# An antibody against a helical repeat surface

The antibody in this study covers a face of its target built mostly from helices, with a proline-containing loop at one edge and another loop, also containing a proline, close by. The surface is mixed: greasy patches lie between glutamines, acidic side chains and a few basic ones. The heavy chain covers much of the helical part, while the light chain sits towards the loops and a further helix.

The target is a tetratricopeptide repeat protein from Cytophagales, and the sequence shown may be one domain of it. Every structure and every ranking here is computed; nothing has been measured at the bench.

Target: MSNLSRIDLLKQFVKDEPDNPFNLYALALEYQNTDVGQAVRYFDQLLAQHPEYLPTYFHAAALQAELEAIEKAQVIYKAGIELATAQNDQHSLRELKNAYQNFLFENDLED

Starting antibody, heavy and light variable domains: VH: QVQLQQSGTELKKPGASVKISCKATGYSIKDDSVEWIKQRPGHGLEWIGEILPYLELENYNENFKGKATFTANTSSNTVYMQLSSLTSEDSAVYYCARLAFLKGLDYWGQGTLVTVSA VL: DIVMTQSQKFMSTSVGDRVSVTCKASQNNPFATAWYQEKPGQSPKTLIYSASKRASGVPDRFTGSASGTDFTLTITNVQSEDLAEYFCQQSSGIIITFGGGTKLEIK

Predicted complex (target, then binder):
């Protein structure tokens, strides 16, 4: 199945199950290497409508950092760390903290 | 600066329709969803639904399916809500608002009063 | 669907007092919980998002807190301009649900 065919199918899944964040998440991942503007839009929608959906944060922050949207990336990393802490998800918390520390170092920032 | 400018007050008869506009400035409606909210005195705030122009998708509160219809004109940066088959229960102030990532409904229109009376 | 209950429809207080507006949610989802202020003749304005984070420009005397499904907006050192209706709100995916509102009157 081509990338365009998967995107069309995922858009239909979003219409069929609009409350399911996985479909938006999968759309964002399909777009992130081919249409960065759309990937950002779907990650922003996830953060707006499903702020408790933890898988979004790592990828959304990393994409914003790659786009040099430094303030936005920092906000997303910090929110993800807070959520992982609140959910008691130690694996995700370590992953987000490590990514955040690398982000701070690469951008000459201090928290 | 972000602003949502709504169309003016409407006086309608039962059975009529009304179309409310919400023009955005300071951002593109292709980038964010627009939410519609109803406020009747004594009934608080009630979410009607949303339009996501970038997905060509509208989602409705079940109570408003068949009552409200959303459209968008991206070239004028404007979203619309049409209310059909008006009754006195539709008399309210209607707001459009932007749902922002991690910040809730961060910008609201000024509201549009709709009055339905015989 | 989410149910948001603000059992106090009206509250009366005086300048300088401390007041708490309460909201009970059917789901424990603080990250998707917000508080809005609607002053007379004005559209609603965001006070608190993610249960406890103040929106830009909101004075420190406004504090949000959560305990399980119980959410509280606390106003310390109440000012005359705090005369407003206060709404809690929670999101569950696309669905947005508001509490019924609490009108705060200043004596």
């Amino acid at each position: 199945m081509s990338n365009l065919s998967r995107i069309d199918l995922l858009k239909q899944f979003v219409k069929d199950e609009p409350d399911n964040p996985f479909n938006l998440y999968a759309l964002a991942l399909e777009y992130q290497n081919t249409d960065v503007g759309q990937a950002v839009r779907y990650f922003d929608q996830l953060l707006a409508q499903h702020p408790e959906y933890l898988p979004t944060y790592f990828h959304a922050a990393a994409l914003q950092a790659e786009l040099e949207a430094i303030e936005k990336a920092q906000v997303i990393y910090k929110a993800g760390i807070e959520l992982a802490t609140a959910q008691n998800d130690q694996h995700s918390l370590r992953e987000l903290k490590n990514a955040y520390q690398n982000f701070l170092f690469e951008n000459d920032l201090e928290d | 600066q972000v602003q949502l400018q709504q169309s003016g007050t409407e006086l309608k008869k039962p059975g009529a329709s009304v179309k409310i506009s919400c023009k955005a400035t300071g951002y593109s409606i292709k980038d964010d969803s627009v939410e519609w909210i109803k406020q009747r005195p004594g009934h608080g705030l009630e979410w009607i639904g949303e339009i996501l122009p970038y997905l060509e998708l509208e989602n409705y509160n079940e109570n408003f399916k068949g009552k409200a219809t959303f459209t968008a004109n991206t070239s004028s940066n404007t979203v619309y809500m049409q209310l059909s088959s008006l009754t006195s229960e539709d008399s309210a102030v209607y707001y459009c608002a932007r749902l922002a990532f991690l910040k809730g409904l961060d910008y609201w229109g000024q509201g549009t009063l709709v009055t339905v009376s015989a | 669907d989410i149910v948001m209950t603000q059992s106090q429809k009206f509250m009366s207080t005086s300048v300088g007092d401390r007041v708490s507006v309460t909201c009970k949610a059917s789901q424990n989802n603080p990250f998707a919980t917000a508080w809005y202020q609607e002053k007379p003749g004005q559209s609603p304005k965001t006070l608190i998002y993610s249960a406890s984070k103040r929106a830009s420009g909101v004075p420190d005397r406004f504090t949000g807190s959560a305990s399980g499904t119980d959410f509280t907006l606390t106003i310390t050192n109440v000012q005359s301009e705090d005369l407003a209706e206060y709404f809690c709100q929670q999101s569950s995916g696309i669905i947005i649900t508001f509490g019924g509102g609490t009108k705060l009157e200043i004596k």

Residues are numbered sequentially along each chain, not by an antibody numbering scheme. Each mutant is compared with the reference, the running best design, and replaces it only if it ranks better.

In the starting design, heavy Tyr54 lies against target Arg41, Tyr42 and Gln45, and heavy Phe101 against target Asp44, Leu47 and Lys72. On the other chain, light Phe31 meets target Glu82, Leu83 and Ala86, and light Lys53 forms a salt bridge with target Glu82.

## The light chain's third loop and the target's loops

The first mutant combines heavy Lys30Trp with light Gly93Leu/Ile94Arg. Heavy Lys30 only grazes target Arg41. Light Gly93 has slight contact with target Asp19, Gln49 and His50, while light Ile94 rests on target Pro18 and hydrogen-bonds through its backbone to target Asp19.

The mutant is strongly disfavored by the calculation, and the reference stays. No reliable arrangement emerges, so there are no new contacts to read. One plausible factor is that arginine puts a charge where isoleucine had offered a greasy surface to proline, but three edits came together and none can be singled out.

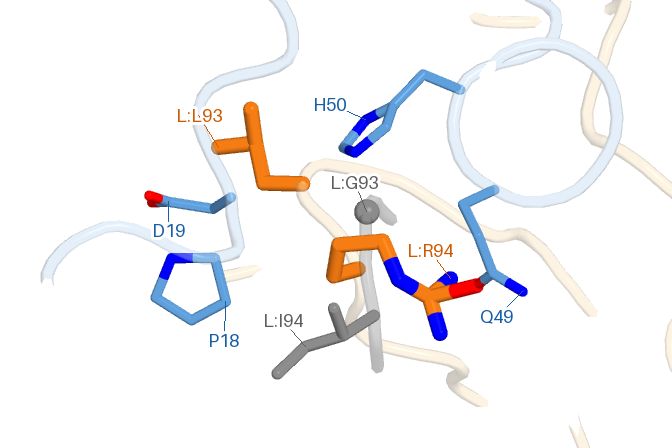
Light Gly93Leu and Ile94Arg, with the old side chains in gray, the new ones in orange and target Pro18, Asp19, Gln49 and His50 in blue. The close-ups each come from a single predicted structure, whose polar contacts are dashed; the description keeps to bonds found in a majority of the models.

The next mutant isolates the glycine position with a single edit, light Gly93Phe. The old residue, with no side chain, makes only its light contact with target Asp19, Gln49 and His50.

This one edit is enough to make the mutant rank far worse than the reference, which is kept. Again the model settles on no dependable pose. Phenylalanine is much larger than glycine, and the likely reason is that this close contact has no room for it.

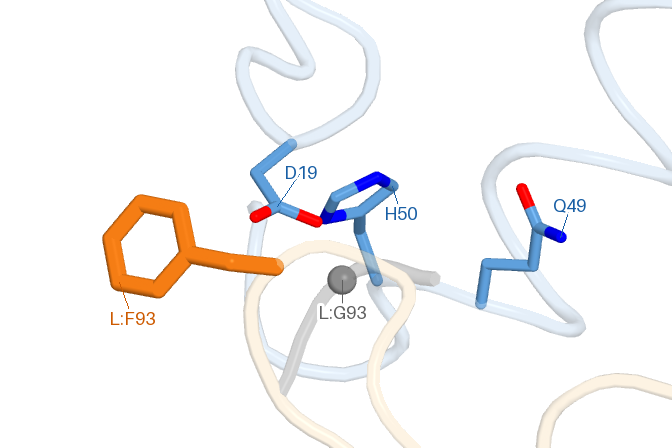
Light Gly93Phe laid onto the earlier design's pose, with target Asp19, Gln49 and His50.

## The heavy chain over the helices

Attention moves to the heavy chain with Tyr54Arg/Leu99Asn. Heavy Tyr54 touches target Arg41, Tyr42 and Gln45 and hydrogen-bonds to Arg41 and Gln45. Heavy Leu99 lies against target Ala48.

The pair is predicted to bind much worse, and the reference is unchanged. No trustworthy pose is found. Arginine at 54 would bring a positive charge towards target Arg41, which is also positive, so repulsion may contribute; the asparagine edit could matter just as much.

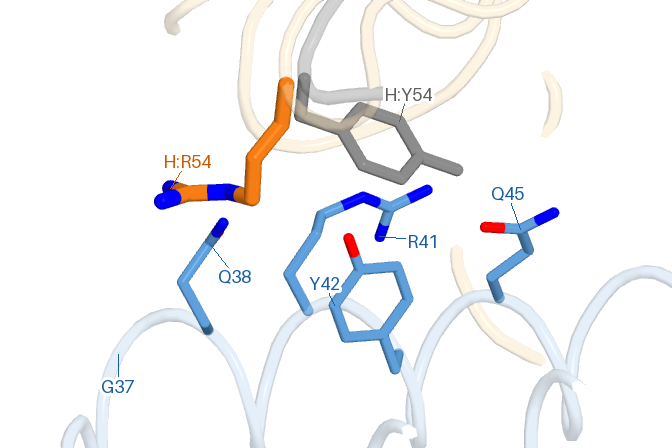
Heavy Tyr54Arg laid onto the earlier design's pose, with target Gly37, Gln38, Arg41, Tyr42 and Gln45.

Heavy Leu102Glu is tried alone. In the reference, this leucine sits against target Leu47, a greasy side chain meeting another.

The mutant ranks level with the reference, so it is not carried forward. It does so in a different pose, in which heavy Glu102 forms a salt bridge with target Lys11, lies along target Gln38 and hydrogen-bonds to target Tyr42. The new polar contacts may make up for the lost greasy one, though the shift in pose means this is not a simple swap.

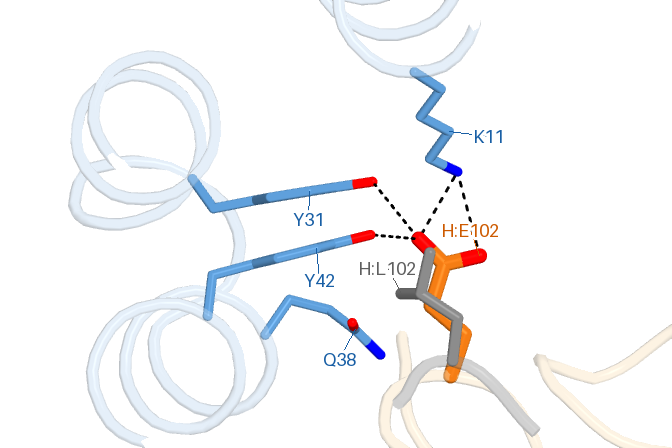
Heavy Leu102Glu, with the old binder laid onto the new pose, beside target Lys11, Tyr31, Gln38 and Tyr42.

The next mutant is heavy Leu52Val/Leu99Arg. Heavy Leu52 rests on target Gln45, and heavy Leu99 on target Ala48.

This mutant is favored by the calculation and becomes the reference. Val52 keeps only a slight touch on target Gln45, whereas Arg99 now lies along target Gln49. Elsewhere, light Gly93 gains a backbone-to-backbone hydrogen bond with the same glutamine. A long polar side chain suits a polar neighbor, which may explain part of the gain, but the two edits are not separated.

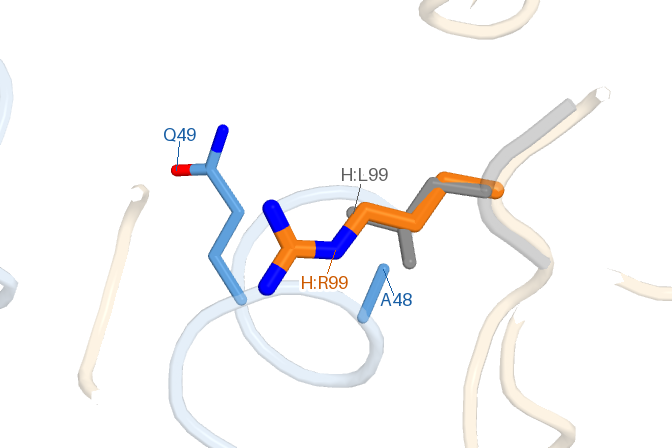
Heavy Leu99Arg, with target Ala48 and Gln49.

## Around target Gln49 and the neighboring helix

Heavy Val52Ile joins light Gly93Gln/Ile94Phe in the next mutant. Val52 grazes target Gln45. Light Gly93 holds its backbone hydrogen bond with target Gln49, and light Ile94 covers target Pro18 and Asp19 while its backbone hydrogen-bonds to Asp19.

The result ranks far below the reference, which remains. Ile52 does make fuller contact with target Gln45, Gln93 reaches target Asp19 and His50, and Phe94 still covers Pro18 and Asp19. Yet the backbone bonds of both light-chain residues are gone, as is one between heavy Leu102 and target Leu47. Larger side chains in the light loop may disturb its backbone contacts, though the edits cannot be told apart.

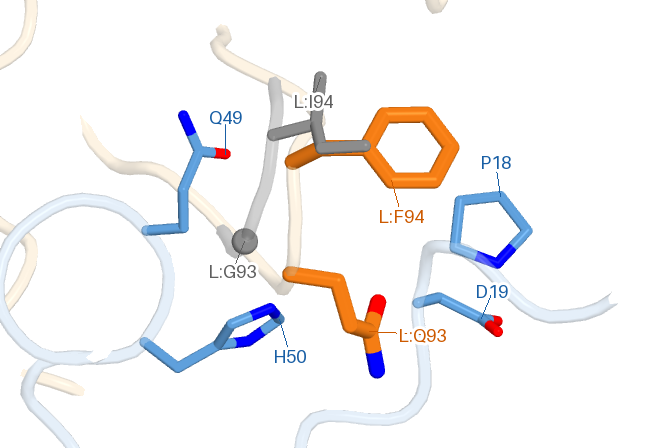
Light Gly93Gln and Ile94Phe, with target Pro18, Asp19, Gln49 and His50.

Three conservative edits follow: heavy Leu55Val/Arg99Lys and light Lys53Arg. Heavy Leu55 touches target Tyr42, heavy Arg99 lies on target Gln49, and light Lys53 pairs with the opposite charge of target Glu82.

Despite the mild chemistry, the mutant is heavily disfavored by the calculation, and the reference holds. No reliable pose is available, so the contacts do not show which edit is responsible.

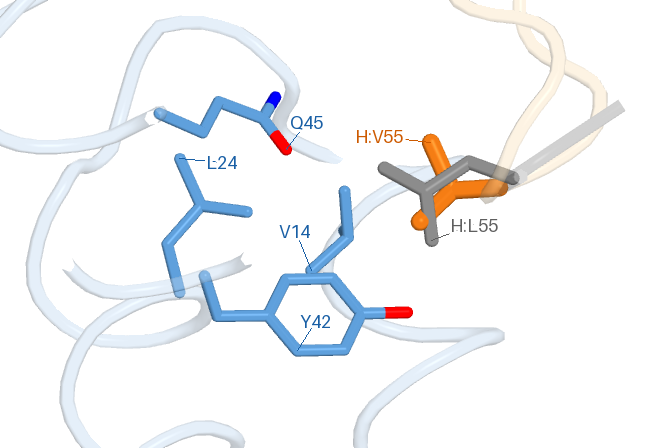
Heavy Leu55Val, with target Val14, Leu24, Tyr42 and Gln45.

Heavy Arg99Lys returns, this time with light Phe31Val. Heavy Arg99 contacts target Gln49; light Phe31 spreads over target Pro51, Glu82, Leu83 and Ala86.

The mutant ranks much worse, leaving the reference in place. Lys99 has only faint contact with target Ala48 and Gln49, and Val31 keeps Pro51 and Leu83 but loses Glu82 and Ala86. Light Gly93 also switches its backbone hydrogen bond from target Gln49 to Glu52. Valine's smaller surface probably covers less of the helix, but the share of each edit is unknown.

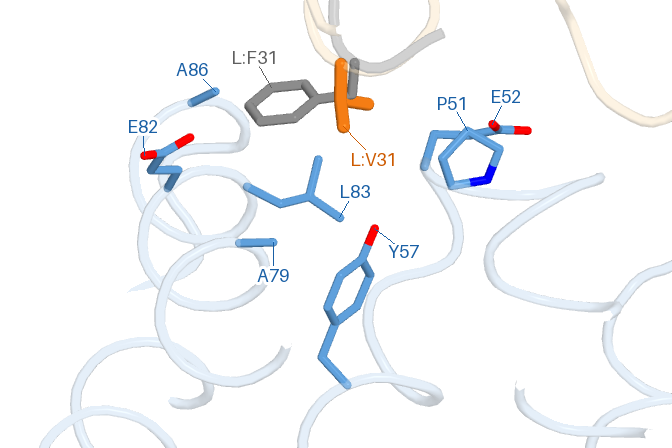
Light Phe31Val, with target Pro51, Glu52, Tyr57, Ala79, Glu82, Leu83 and Ala86.

The next pair is heavy Arg99Leu and light Gly93His. Both old residues engage target Gln49: the arginine by contact, the glycine by a backbone hydrogen bond.

Prediction places this mutant far behind the reference, which stays. Leu99 returns to target Ala48, while His93 hydrogen-bonds to target Glu52 through both its backbone and its side chain. Heavy Leu102 loses its contacts with target Leu47 and Tyr57. The new bonds evidently do not compensate in the model, perhaps because both edits give up polar contact with Gln49.

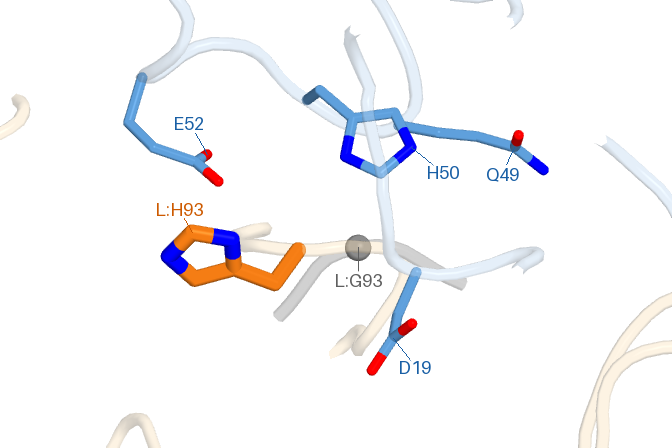
Light Gly93His, with target Asp19, Gln49, His50 and Glu52.

## The greasy patch by target Leu47 and the turn by Arg41

Heavy Glu56Asp/Leu102Ile makes two small changes. Glu56 has marginal contact with target Lys15. Leu102 shares a backbone-to-backbone hydrogen bond with target Leu47 and covers Leu47 and Tyr57.

The calculation finds little to choose between mutant and reference, so the reference is retained. Asp56 still skims Lys15. Ile102 keeps the backbone bond and its hold on Leu47, trading Tyr57 for target Ile76. Isoleucine resembles leucine in size and greasiness, which fits the neutral result.

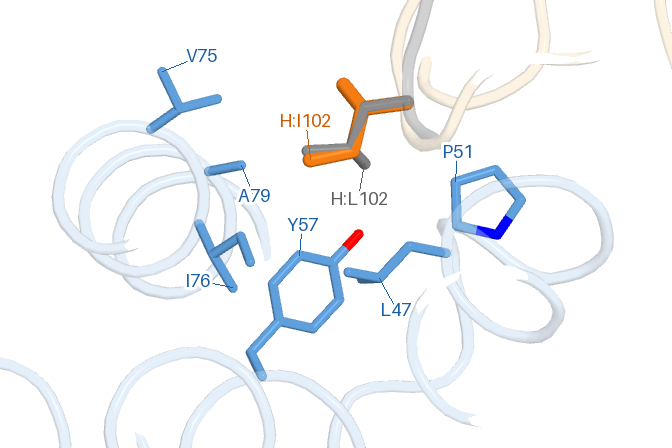
Heavy Leu102Ile, with target Leu47, Pro51, Tyr57, Val75, Ile76 and Ala79.

Three heavy-chain edits come next: Lys30Met/Tyr54Phe/Leu57Tyr. Lys30 brushes target Arg41; Tyr54 covers target Arg41, Tyr42 and Gln45 and hydrogen-bonds to Gln45; Leu57 lightly meets target Lys15 and Pro18.

The triple mutant ranks higher and becomes the reference. Met30 still only brushes Arg41. Phe54 keeps Arg41 and Tyr42 but gives up the hydrogen bond, Tyr57 settles on Pro18, and heavy Leu55 newly reaches target Leu24. Removing a positive charge near Arg41 could help, but as yet nothing separates the three edits.

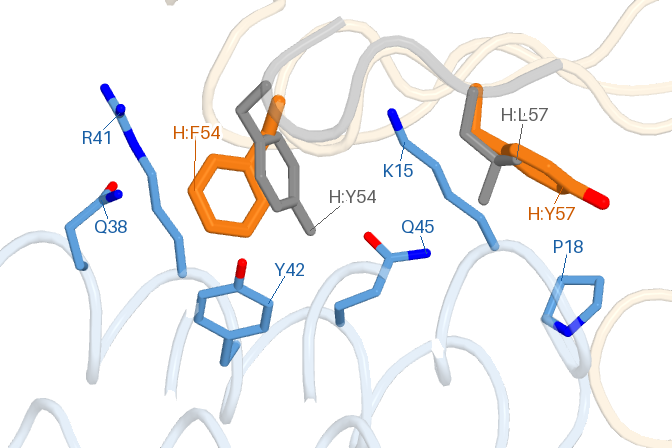
Heavy Tyr54Phe and Leu57Tyr, with target Lys15, Pro18, Gln38, Arg41, Tyr42 and Gln45.

Heavy Phe54Leu/Leu102Phe then alters both greasy anchors. Phe54 covers target Arg41 and Tyr42; Leu102 has its backbone bond to Leu47 and its contacts with Leu47 and Tyr57.

The mutant is predicted to bind far worse, and the reference stands. Leu54 touches the same two residues as before. Phe102 reaches target Tyr57, Val75 and Ala79 but loses Leu47 altogether, and light Gly93 loses its bond with Gln49. The bulkier ring at 102 may be poorly accommodated, though the change at 54 could share the blame.

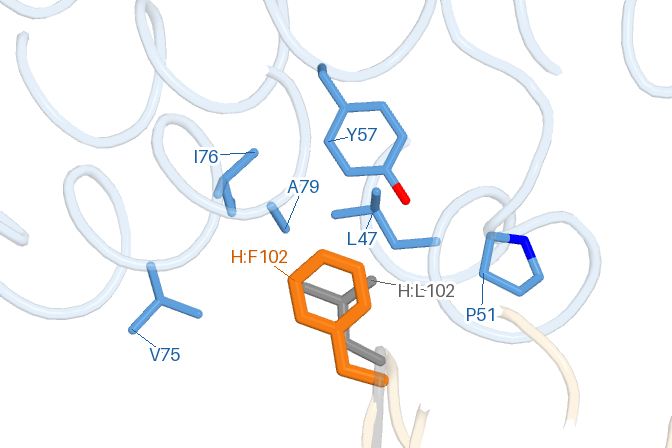
Heavy Leu102Phe in the double mutant, with target Leu47, Pro51, Tyr57, Val75, Ile76 and Ala79.

Heavy Met30Lys reverses one of the three edits just adopted. Met30 has no more than a light touch on target Arg41.

Alone, this reversal makes the mutant rank worse, so methionine stays. Lys30 has the same light touch, but heavy Leu55 loses target Leu24. Like charges near each other, lysine and Arg41, offer a reasonable explanation.

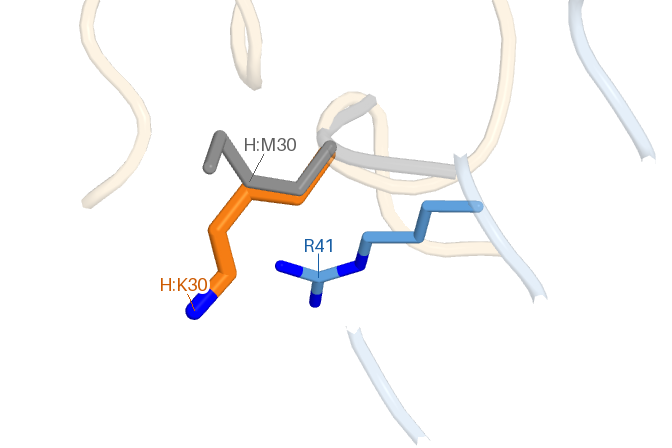
Heavy Met30Lys, with target Arg41.

Heavy Val52Gln/Asn59Ser tests two residues with little contact. Val52 grazes target Gln45, and Asn59 grazes target Pro18 and Gln49.

The mutant comes out about even, and the reference is kept. Gln52 lightly meets Gln45 and Gln49, while Ser59 has no lasting contact with the target. Where so little is touched, there is little to gain or lose.

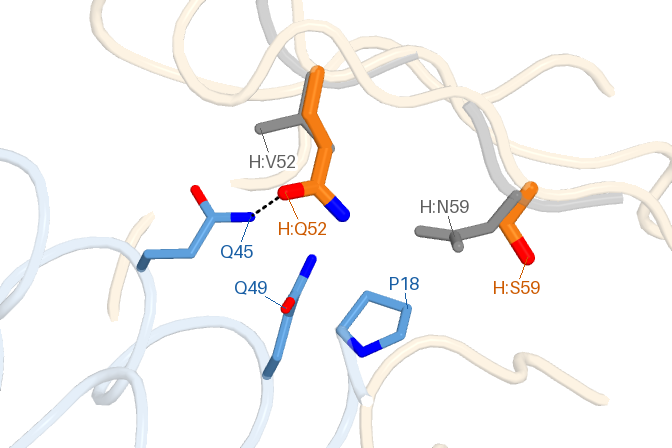
Heavy Val52Gln and Asn59Ser, with target Pro18, Gln45 and Gln49.

Heavy Leu102Phe is now examined on its own, against a leucine that bonds through its backbone to target Leu47 and covers Leu47 and Tyr57.

The edit is disfavored by the calculation, and leucine remains. Phe102 touches more of the target, namely Leu47, Pro51, Tyr57, Val75 and Ala79, yet the backbone bond disappears and heavy Phe101 moves off target Asp44. More greasy contact does not guarantee a better ranking; the larger ring probably upsets its surroundings.

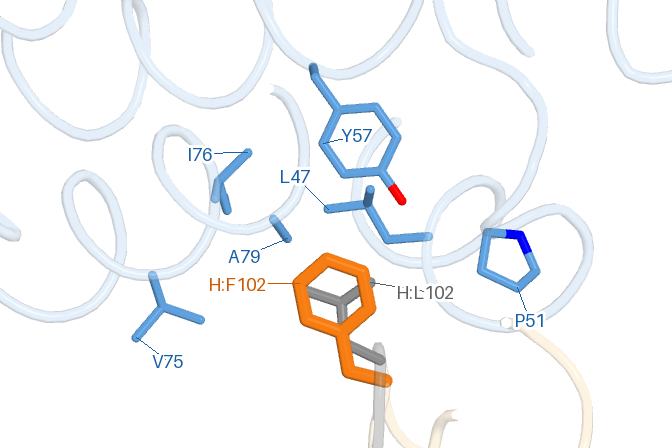
Heavy Leu102Phe as a single edit, with target Leu47, Pro51, Tyr57, Val75, Ile76 and Ala79.

## The heavy chain's second loop and its neighbors

Heavy Tyr57Leu puts back the residue of the starting design at one position. Tyr57 rests on target Pro18.

With this single edit the mutant ranks better and becomes the reference. Leu57 lies against target Lys15 instead, the backbone of heavy Met30 gains a hydrogen bond to target Arg41, and heavy Phe54 extends to target Gln45. The smaller leucine may simply fit better beside these neighbors.

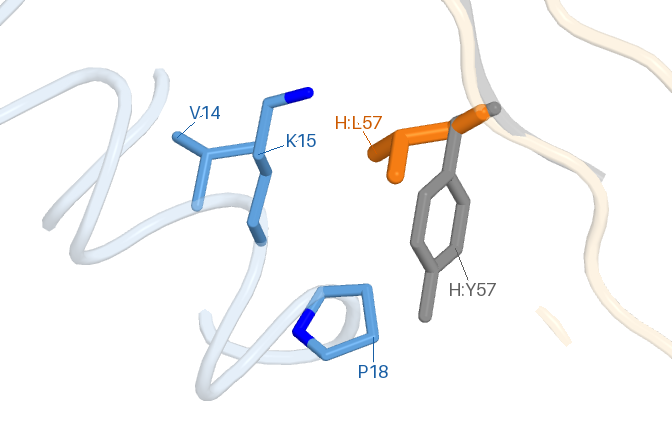
Heavy Tyr57Leu, with target Val14, Lys15 and Pro18.

The following mutant joins heavy Met30Asn with light Phe31Val/Gly93Ser. Met30 hydrogen-bonds through its backbone to target Arg41, Phe31 covers target Glu82, Leu83 and Ala86, and Gly93 bonds backbone to backbone with target Gln49.

It is predicted to bind worse, and the reference is unchanged. Asn30 keeps its backbone bond. Val31 touches target Pro51, Ala79, Glu82 and Leu83, and the backbone of Ser93 turns to target Glu52. The salt bridge between heavy Asp31 and target Arg41 is lost, as is the backbone bond between heavy Leu102 and target Leu47. Losing a pairing of opposite charges could weaken the modelled interface, but no single edit can be held responsible.

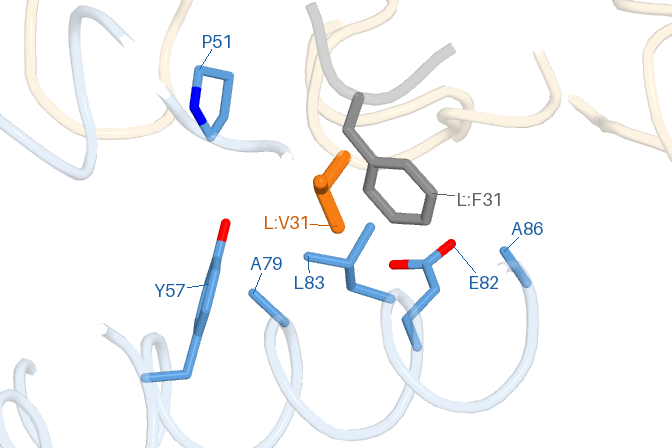
Light Phe31Val, with target Pro51, Tyr57, Ala79, Glu82, Leu83 and Ala86.

Heavy Met30Lys/Ser33Ala/Phe54Tyr revisits the region around target Arg41. Met30 has its backbone bond there, Ser33 grazes target Gln45, and Phe54 covers target Arg41, Tyr42 and Gln45.

The combination ranks far worse, so the reference is not replaced. Lys30 retains the backbone bond, Ala33 loses touch with the target, and Tyr54 gains a hydrogen bond to Gln45 while leaving Tyr42. Heavy Leu55 and Leu57 also lose target Leu24 and Lys15. The lysine again adds positive charge near Arg41, a likely handicap, though the size of the drop belongs to the three edits together.

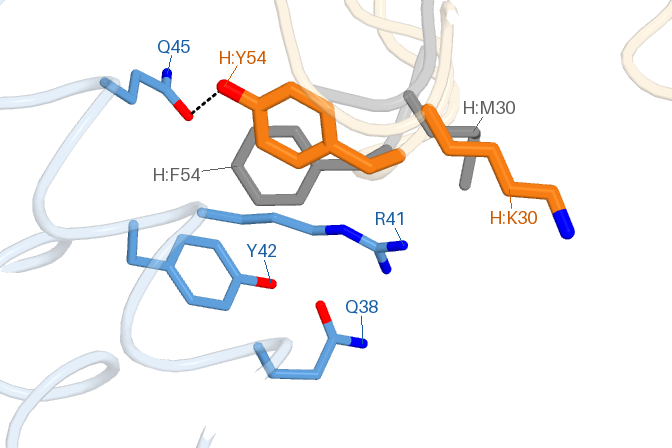
Heavy Met30Lys and Phe54Tyr, with target Gln38, Arg41, Tyr42 and Gln45.

## The complete interface

The overall best design is therefore the reference established by heavy Tyr57Leu. It differs from the start by heavy Lys30Met/Leu52Val/Tyr54Phe/Leu99Arg, with the light chain unchanged, and it is predicted to bind far better than the starting design.

Best design, heavy and light variable domains: VH: QVQLQQSGTELKKPGASVKISCKATGYSIMDDSVEWIKQRPGHGLEWIGEIVPFLELENYNENFKGKATFTANTSSNTVYMQLSSLTSEDSAVYYCARRAFLKGLDYWGQGTLVTVSA VL: DIVMTQSQKFMSTSVGDRVSVTCKASQNNPFATAWYQEKPGQSPKTLIYSASKRASGVPDRFTGSASGTDFTLTITNVQSEDLAEYFCQQSSGIIITFGGGTKLEIK

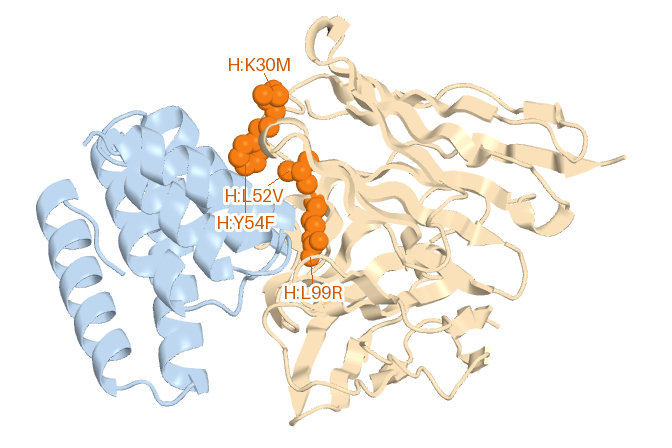
The whole final complex, with the target in pale blue, the binder in pale orange and the side chains that differ from the start as orange spheres.

## What this target wants from a binder

Around target Arg41 and Tyr42, the predictions favor a neutral residue at heavy 30 and an aromatic one at heavy 54. Methionine beats lysine at 30 in a direct comparison. Phenylalanine at 54 is the better-supported choice, but its alternatives were only tried alongside other edits. Heavy Asp31 adds an acidic partner for Arg41. Heavy 57 favors leucine over tyrosine, while heavy 52 and 59 have little contact and seem more tolerant.

In the middle, arginine at heavy 99 suits target Gln49; asparagine, lysine and leucine appear only in mutants that rank far worse, always with other edits. At heavy 102, a medium-sized greasy residue next to target Leu47 is favored. Isoleucine is about equal, glutamate holds level only by changing the pose, and phenylalanine is worse on its own.

On the light chain, position 93 is best left as glycine: phenylalanine alone is very costly in the model, and every other replacement sits in a losing combination. Isoleucine at 94 suits target Pro18 and Asp19, and phenylalanine at 31 covers the helix around target Leu83, though neither preference has been isolated. Lysine at 53 pairs with target Glu82; whether arginine could replace it remains open.

The things to avoid, as far as these predictions go, are added positive charge near target Arg41, bulk at light 93, and an oversized ring at heavy 102. A new contact is worth having only if it leaves the surrounding ones in place.